Q: A phenylalanine on a helix of the target, the gammaproteobacterial sulfurtransferase complex subunit TusB, lies in the site this minibinder is modelled against. How are the variants judged?

Target sequence: MQLHILNSSASLSRCQSSISDTDSIILIEDAVVLSTSILQKVSASIAVFALNDDLARRGINPPDRIKALSFSEFVDLCADHTQCLSW

Starting binder: SNAYLRATYESRNIDVTIYFNREDRPGGPPLYAFLFMIRDKREGGDPASLRPSIVPIDSDDLDEIRRKLRASFSDFPEDVEDIYEIVLELIRAQ

A model of the two together, with the target as the first chain:
């Protein structure tokens, strides 16, 4: 089970073919703008997170399925996965 | 007051993105949380792959901070002292 870290609006297209149905995604930095569209492009089994500091900075309210994490929760999320990939 | 800080470090051996935030704790020293996203340029591999390294620091003791960084970057002894200086700058900026 891998964590995909997306940090730009282009990151999803780069990783989409590499995401397994059991993986997780976190949106950070500019990638938080994807929160309005990403749920239409990934399997419902994939957990999607976003860093709250980046959402708040941009005035974005994510859909309920996307969990907004604090920084410490982001750190814990990375520690809970055996492999993290940046796109 | 709760914005995380971001810094980068690049050498011929690694690229590192450093995410840092300070968390205040009731009745105790602050917890400094560093997340290092490390791209090892010395290994053949997927250029998208990063290795997270998490360094919690619950002390202002600079010698302890340096020891924890040396442990976390034991694979990159040529880079760790430069990374330590960036860590100090991030702590001071918060």
């Amino acid at each position: 089970m891998q964590l995909h870290i997306l940090n730009s609006s282009a990151s999803l297209s780069r990783c989409q073919s590499s995401i397994s149905d059991t993986d997780s995604i976190i949106l950070i930095e500019d990638a938080v703008v994807l929160s309005t569209s990403i749920l239409q492009k990934v399997s419902a089994s994939i957990a999607v997170f976003a860093l709250n500091d980046d959402l708040a900075r941009r005035g974005i309210n994510p859909p309920d399925r996307i969990k907004a994490l604090s920084f410490s929760e982001f750190v814990d999320l990375c520690a809970d996965h055996t492999q993290c990939l940046s796109w | 007051s709760n914005a995380y800080l971001r810094a980068t470090y690049e050498s011929r051996n690694i690229d590192v993105t450093i995410y840092f935030n300070r968390e205040d704790r009731p009745g105790g020293p602050p917890l400094y949380a560093f997340l290092f996203m490390i791209r090892d340029k010395r290994e053949g591999g997927d250029p998208a792959s990063l290795r997270p390294s998490i360094v919690p620091i619950d002390s202002d003791d600079l010698d302890e901070i340096r020891r924890k960084l040396r442990a976390s970057f034991s694979d990159f002894p040529e880079d760790v002292e430069d990374i330590y200086e960036i860590v100090l700058e991030l702590i001071r900026a918060q």

A: Every structure is a computed model, and every effect on binding is predicted from those models, not measured. Each variant is compared with the baseline, the best design so far.

Q: What happens with binder Tyr19 to Gln, on the second strand?

A: It scores far below the baseline. Tyrosine lies against target Ile28 and Phe71 and hydrogen-bonds to Glu29, whereas glutamine yields no reliable placement of the binder. The spot probably suits a ring with a polar tip.

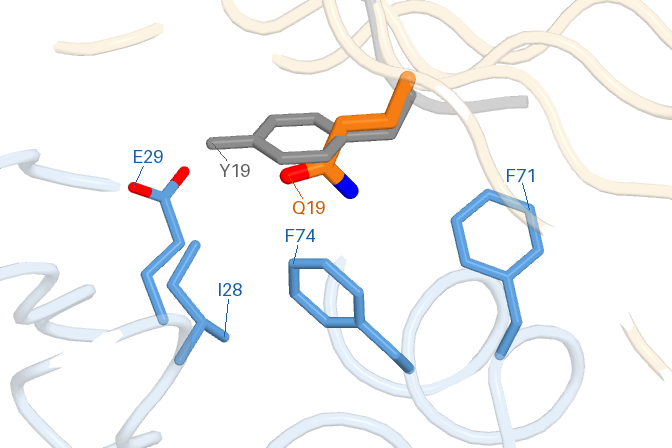
Binder Tyr19 to Gln, with the old side chain gray, the new one orange, and target Ile28, Glu29, Phe71 and Phe74 blue. Throughout, dashed lines are the polar contacts of just the one model drawn; some don't hold up in repeat predictions, and the text doesn't count them.

Q: And Pro52 to Lys, on the binder's fourth strand?

A: This outperforms the baseline in silico and is kept. Lysine retains proline's contacts with target Cys78 and Cys84, reaches Ala79, and hydrogen-bonds to the backbone of Cys78 and His81. Proline cannot donate such bonds, which may explain the gain.

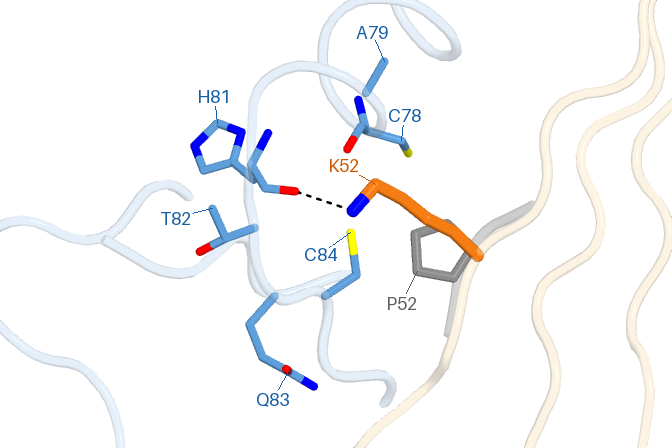
Binder Pro52 to Lys near target Cys78, Ala79, His81 and Cys84.

Q: What about Ala33 to Leu, on the binder's third strand?

A: It scores far above the baseline and carries forward. Alanine only grazes target Phe71, while leucine settles against Phe71, Ser72 and Val75. The larger hydrophobic side chain likely fills space beside that helix.

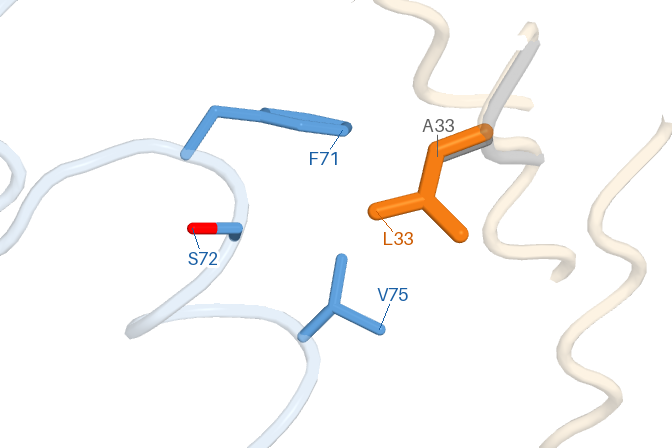
Binder Ala33 to Leu beside target Phe71, Ser72 and Val75.

Q: Suppose the binder takes Thr8 to Glu on the first strand, Arg51 to Pro in a loop, and Ile54 to Val and Asp58 to Ala on the fourth strand?

A: Together they score far above the baseline, and all are kept. The binder shifts position. Ile54 lies against target Val75 and Ala79; Val54 instead meets target Ile5, Cys84 and Leu85, forming a backbone hydrogen bond with Cys84. Pro51 rests on target Leu85 and Trp87, whereas arginine has no lasting contact. Ala58 now brushes target Val75, and position 8 stays out of contact.

Binder Met37 trades target Cys84 for Ser86, and the backbone bond to target Ser86 passes from binder Ala48 to Lys52. Better pairing with the target's strand is a plausible cause, but no single replacement can take the credit.

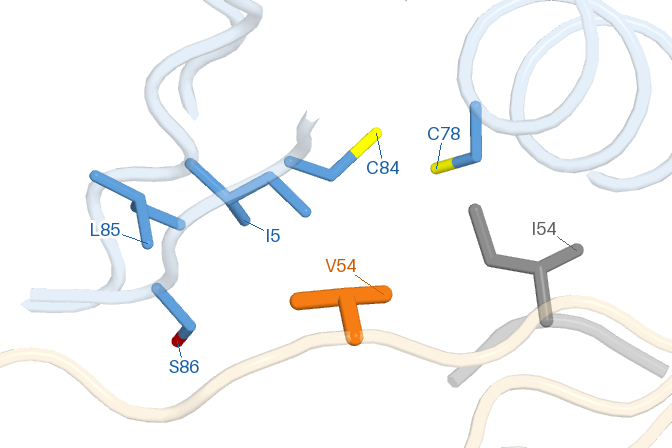
Binder Ile54 to Val, with the old binder laid onto the new pose, near target Ile5, Cys84 and Leu85.

Q: How about Tyr4 to Arg in the binder's opening loop, with Phe20 to Pro, Phe34 to Leu and Leu35 to Met on its strands?

A: The variant underperforms in silico. Tyr4 touches target Leu51, Asp53, Asp54 and Phe71 and hydrogen-bonds to Asp54. Arginine keeps Phe71, meets Glu29 and forms a salt bridge with Asp54, but sits near the target's positive Arg57. Binder positions 20 and 34 lose faint contacts, while Met35 adds target Phe71 to leucine's Phe74, Val75 and Cys78. Charge repulsion or a proline within a strand could be responsible.

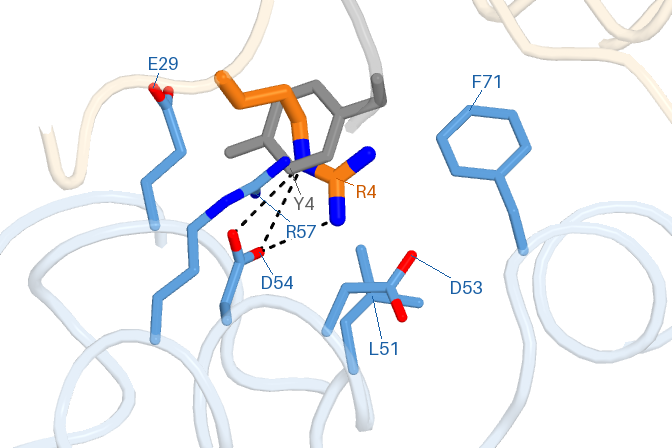
Binder Tyr4 to Arg, with the old binder laid onto the new pose, near target Glu29, Asp54, Arg57 and Phe71.

Q: And Asn21 to Gly, Leu33 to Ser and Met37 to Phe on the binder's strands, plus Arg25 to Asp in a loop?

A: That set scores below the baseline. Gly21 gives up most of asparagine's contact with target Phe71, and Ser33 loses target Ser72. Phe37 adds target Ile28, while position 25 has no stable contact either way. Thinner packing around the target's Phe71 may outweigh the addition.

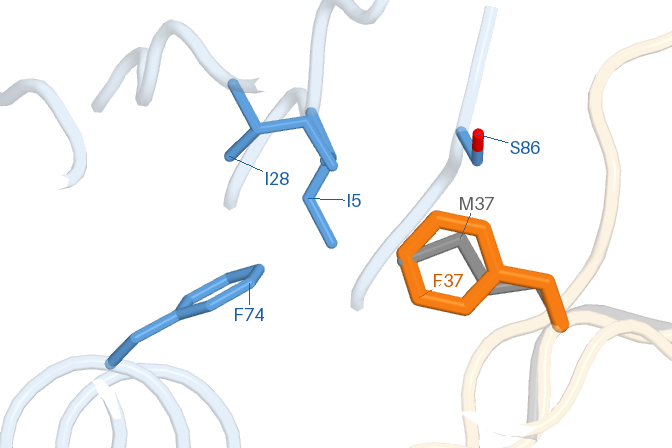
Binder Met37 to Phe among target Ile5, Ile28, Phe74 and Ser86.

Q: What does binder Tyr4 to Val do alone?

A: It underperforms in silico. Valine still reaches target Phe71 but loses Leu51, Asp53 and Asp54, hydrogen bond included. Tyrosine's long ring and hydroxyl seem suited to spanning this partly polar patch.

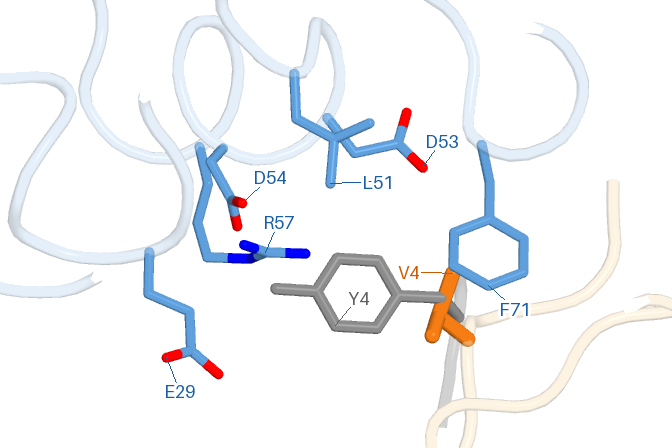
Binder Tyr4 to Val near target Leu51, Asp53, Asp54 and Phe71.

Q: What of Ala3 to Thr in the binder's opening loop, with Glu23 to Thr, Phe34 to Tyr and Ile57 to Val on its strands?

A: They score about level with the baseline, which stays. Thr23 loses glutamate's hydrogen bond to target Ser72. The others only skim the target, Thr3 at Asp53 and Tyr34 and Val57 at Val75, so they probably contribute little.

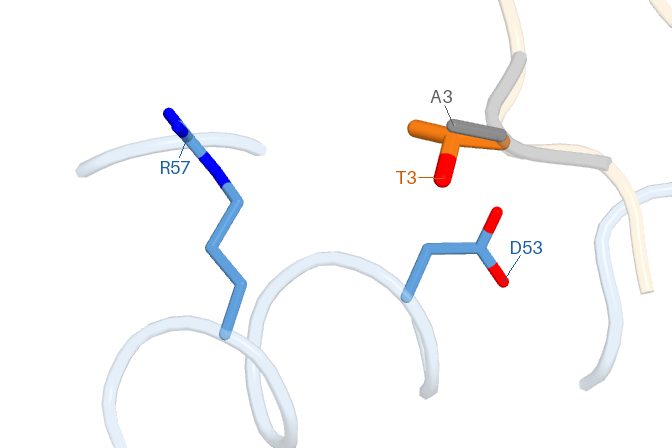
Binder Ala3 to Thr beside target Asp53 and Arg57.

Q: And Glu23 to His, on the binder's second strand?

A: The result is essentially unchanged, and glutamate stays. The hydrogen bond to target Ser72 again fades to a light touch, suggesting that it is dispensable.

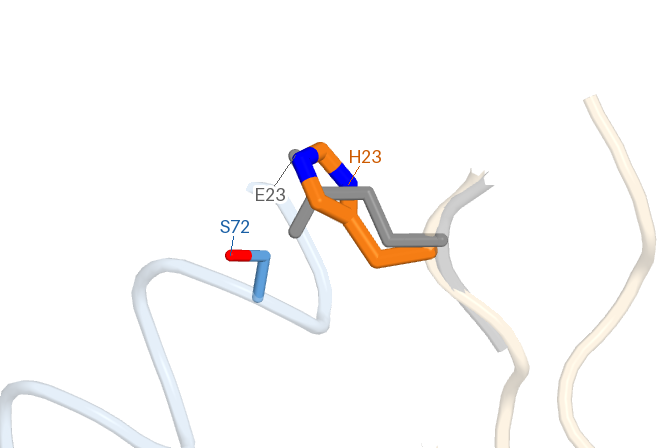
Binder Glu23 to His beside target Ser72.

Q: How does binder Val54 to Leu fare?

A: Leucine scores below valine. It touches target Cys78 and Cys84 but loses Ile5, Leu85 and the backbone bond to Cys84. Binder Pro56 also leaves target Cys78 and Ala79. Compact, beta-branched valine may hold the strands together better.

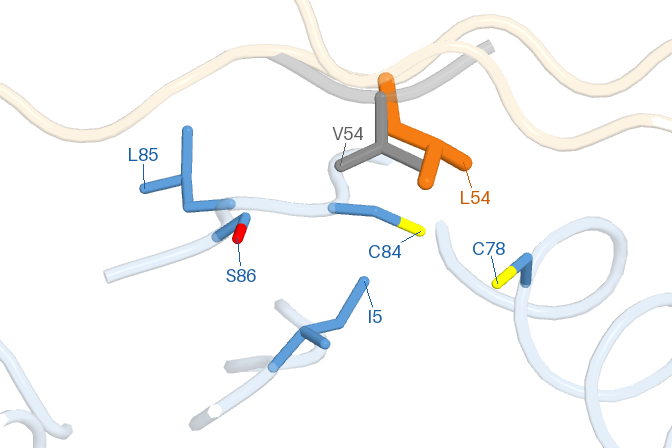
Binder Val54 to Leu near target Ile5, Cys78, Cys84 and Leu85.

Q: What about binder Leu33 to Phe?

A: The two score about the same, so leucine remains. Phenylalanine covers the same target residues, Phe71, Ser72 and Val75, and either sizeable hydrophobic side chain appears to serve.

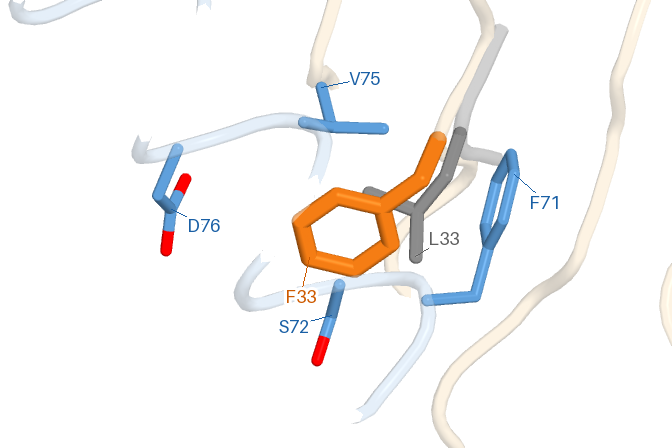
Binder Leu33 to Phe beside target Phe71, Ser72, Val75 and Asp76.

Q: And Arg6 to Asp, on the binder's first strand?

A: It roughly ties with the baseline and is not kept. Arginine's salt bridge with target Glu29 disappears, and aspartate finds no lasting partner. Salt bridges often add little because water competes for the charges, which may apply here.

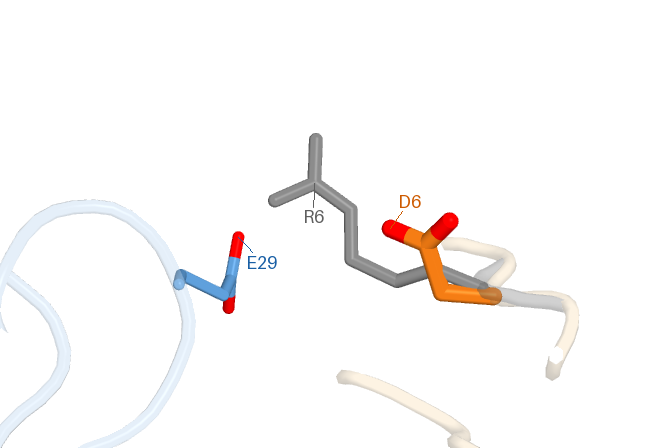
Binder Arg6 to Asp near target Glu29.

Q: What follows from Leu62 to Ile, in the binder's first helix?

A: There is no appreciable change, and the baseline stands. Neither side chain has a persistent contact with the target.

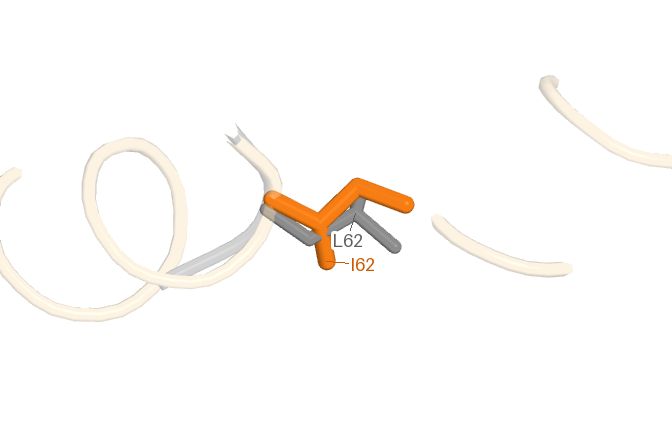
Binder Leu62 to Ile, with no target residue close enough to draw.

Q: Suppose Tyr19 to His and Phe20 to Ile on the binder's second strand join Lys52 to Ala and Val54 to Arg on its fourth?

A: This variant scores far below the baseline. No dependable pose emerges, so its contacts are unknown. It alters both the tyrosine facing target Ile28, Glu29 and Phe71 and the strand paired with target Cys84 and Ser86. Either disturbance could matter.

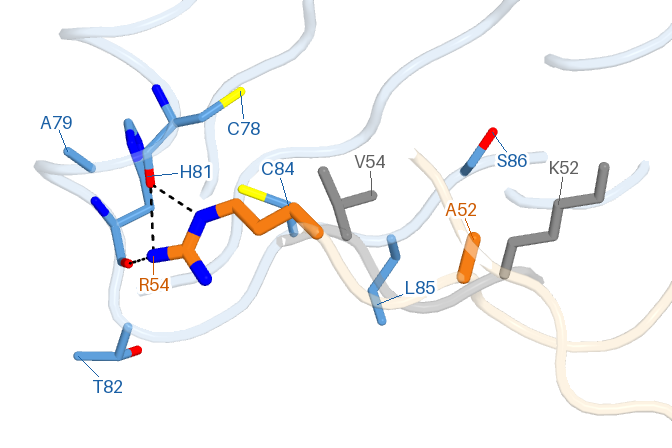
Binder Val54 to Arg and Lys52 to Ala near target Cys78, Cys84, Leu85 and Ser86.

Q: And Ala3 to Ile, Phe20 to Asp, Phe34 to Val and Ala58 to Tyr in the binder?

A: They underperform by a wide margin in silico. The contacts do not explain it: Ile3 and Val34 lose only glancing touches, Asp20 still grazes target Phe71, and Tyr58 leans more fully on target Val75. Removing both strand phenylalanines might weaken the binder's own fold.

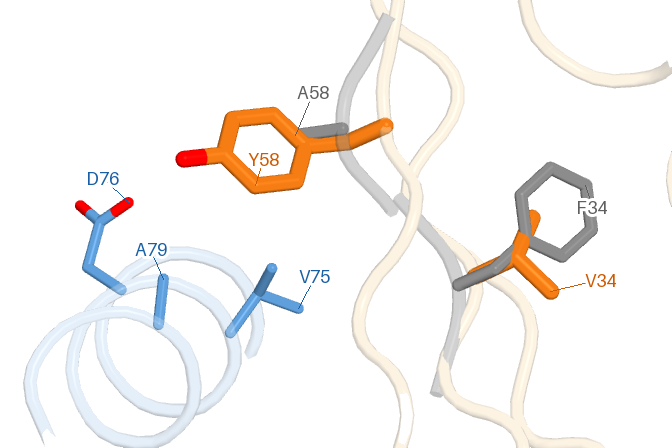
Binder Ala58 to Tyr and Phe34 to Val near target Val75, Asp76 and Ala79.

Q: How does binder Val54 to Phe compare?

A: It scores below the baseline, so valine stays. Phenylalanine keeps target Ile5 and Cys84, including the backbone bond to Cys84, and exchanges Leu85 for Phe74 and Ser86. Binder Leu35 gains target Phe71, but binder Met37 loses target Ile5. As with leucine, the extra bulk may disturb neighboring packing in a space that suits valine.

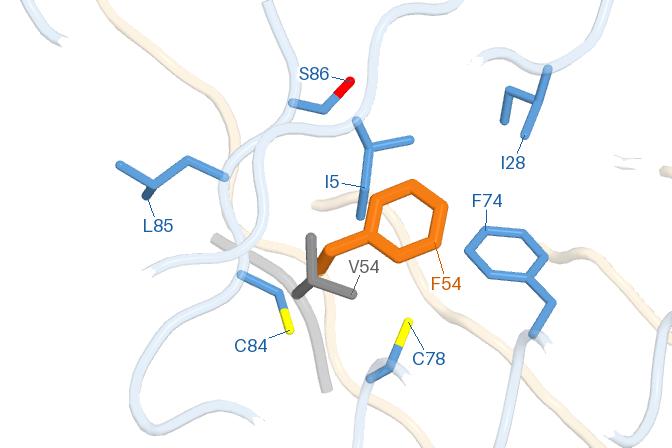
Binder Val54 to Phe near target Ile5, Phe74, Cys84, Leu85 and Ser86.

Q: What about Tyr4 to Gln and Ala48 to Val in the binder's loops, with Phe20 to Met and Phe34 to Leu?

A: The combination scores far below the baseline, and the binder cannot be placed with confidence. Of the original residues, only Tyr4 has substantial contacts, around target Asp54 and Phe71. Its loss probably contributes, though the other replacements may too.

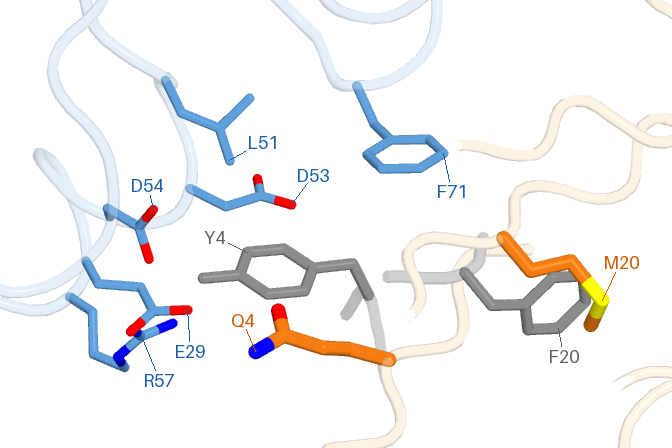
Binder Tyr4 to Gln and Phe20 to Met near target Leu51, Asp53, Asp54 and Phe71.

Q: Which design ranks highest overall?

A: It is the one carrying Thr8 to Glu, Ala33 to Leu, Arg51 to Pro, Pro52 to Lys, Ile54 to Val and Asp58 to Ala. It scores far above the start, and its interface is predicted with confidence.

Final binder: SNAYLRAEYESRNIDVTIYFNREDRPGGPPLYLFLFMIRDKREGGDPASLPKSVVPIASDDLDEIRRKLRASFSDFPEDVEDIYEIVLELIRAQ

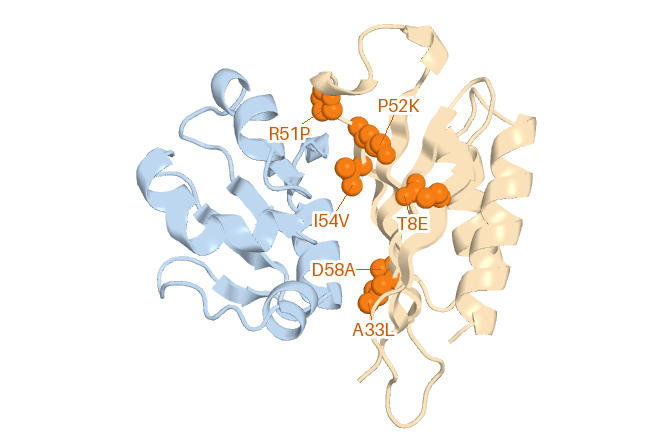
The final complex, with the target pale blue, the binder pale orange, and side chains that differ from the start as orange spheres.

Q: What does this target want from a binder?

A: The predictions favor tyrosines at binder positions 4 and 19, flanking target Phe71 and hydrogen-bonding to Asp54 and Glu29. They favor leucine or phenylalanine at position 33, covering the target's helix alongside binder Leu35. The best model pairs binder Lys52 and Val54 with the backbone of target Ser86 and Cys84, with hydrophobic support from binder Met37 and Pro51. The polar contacts at binder positions 6 and 23 look optional. The predictions discourage replacing either tyrosine, a small side chain at 33, a larger one than valine at 54 and, less certainly, removing binder Phe20 and Phe34 together.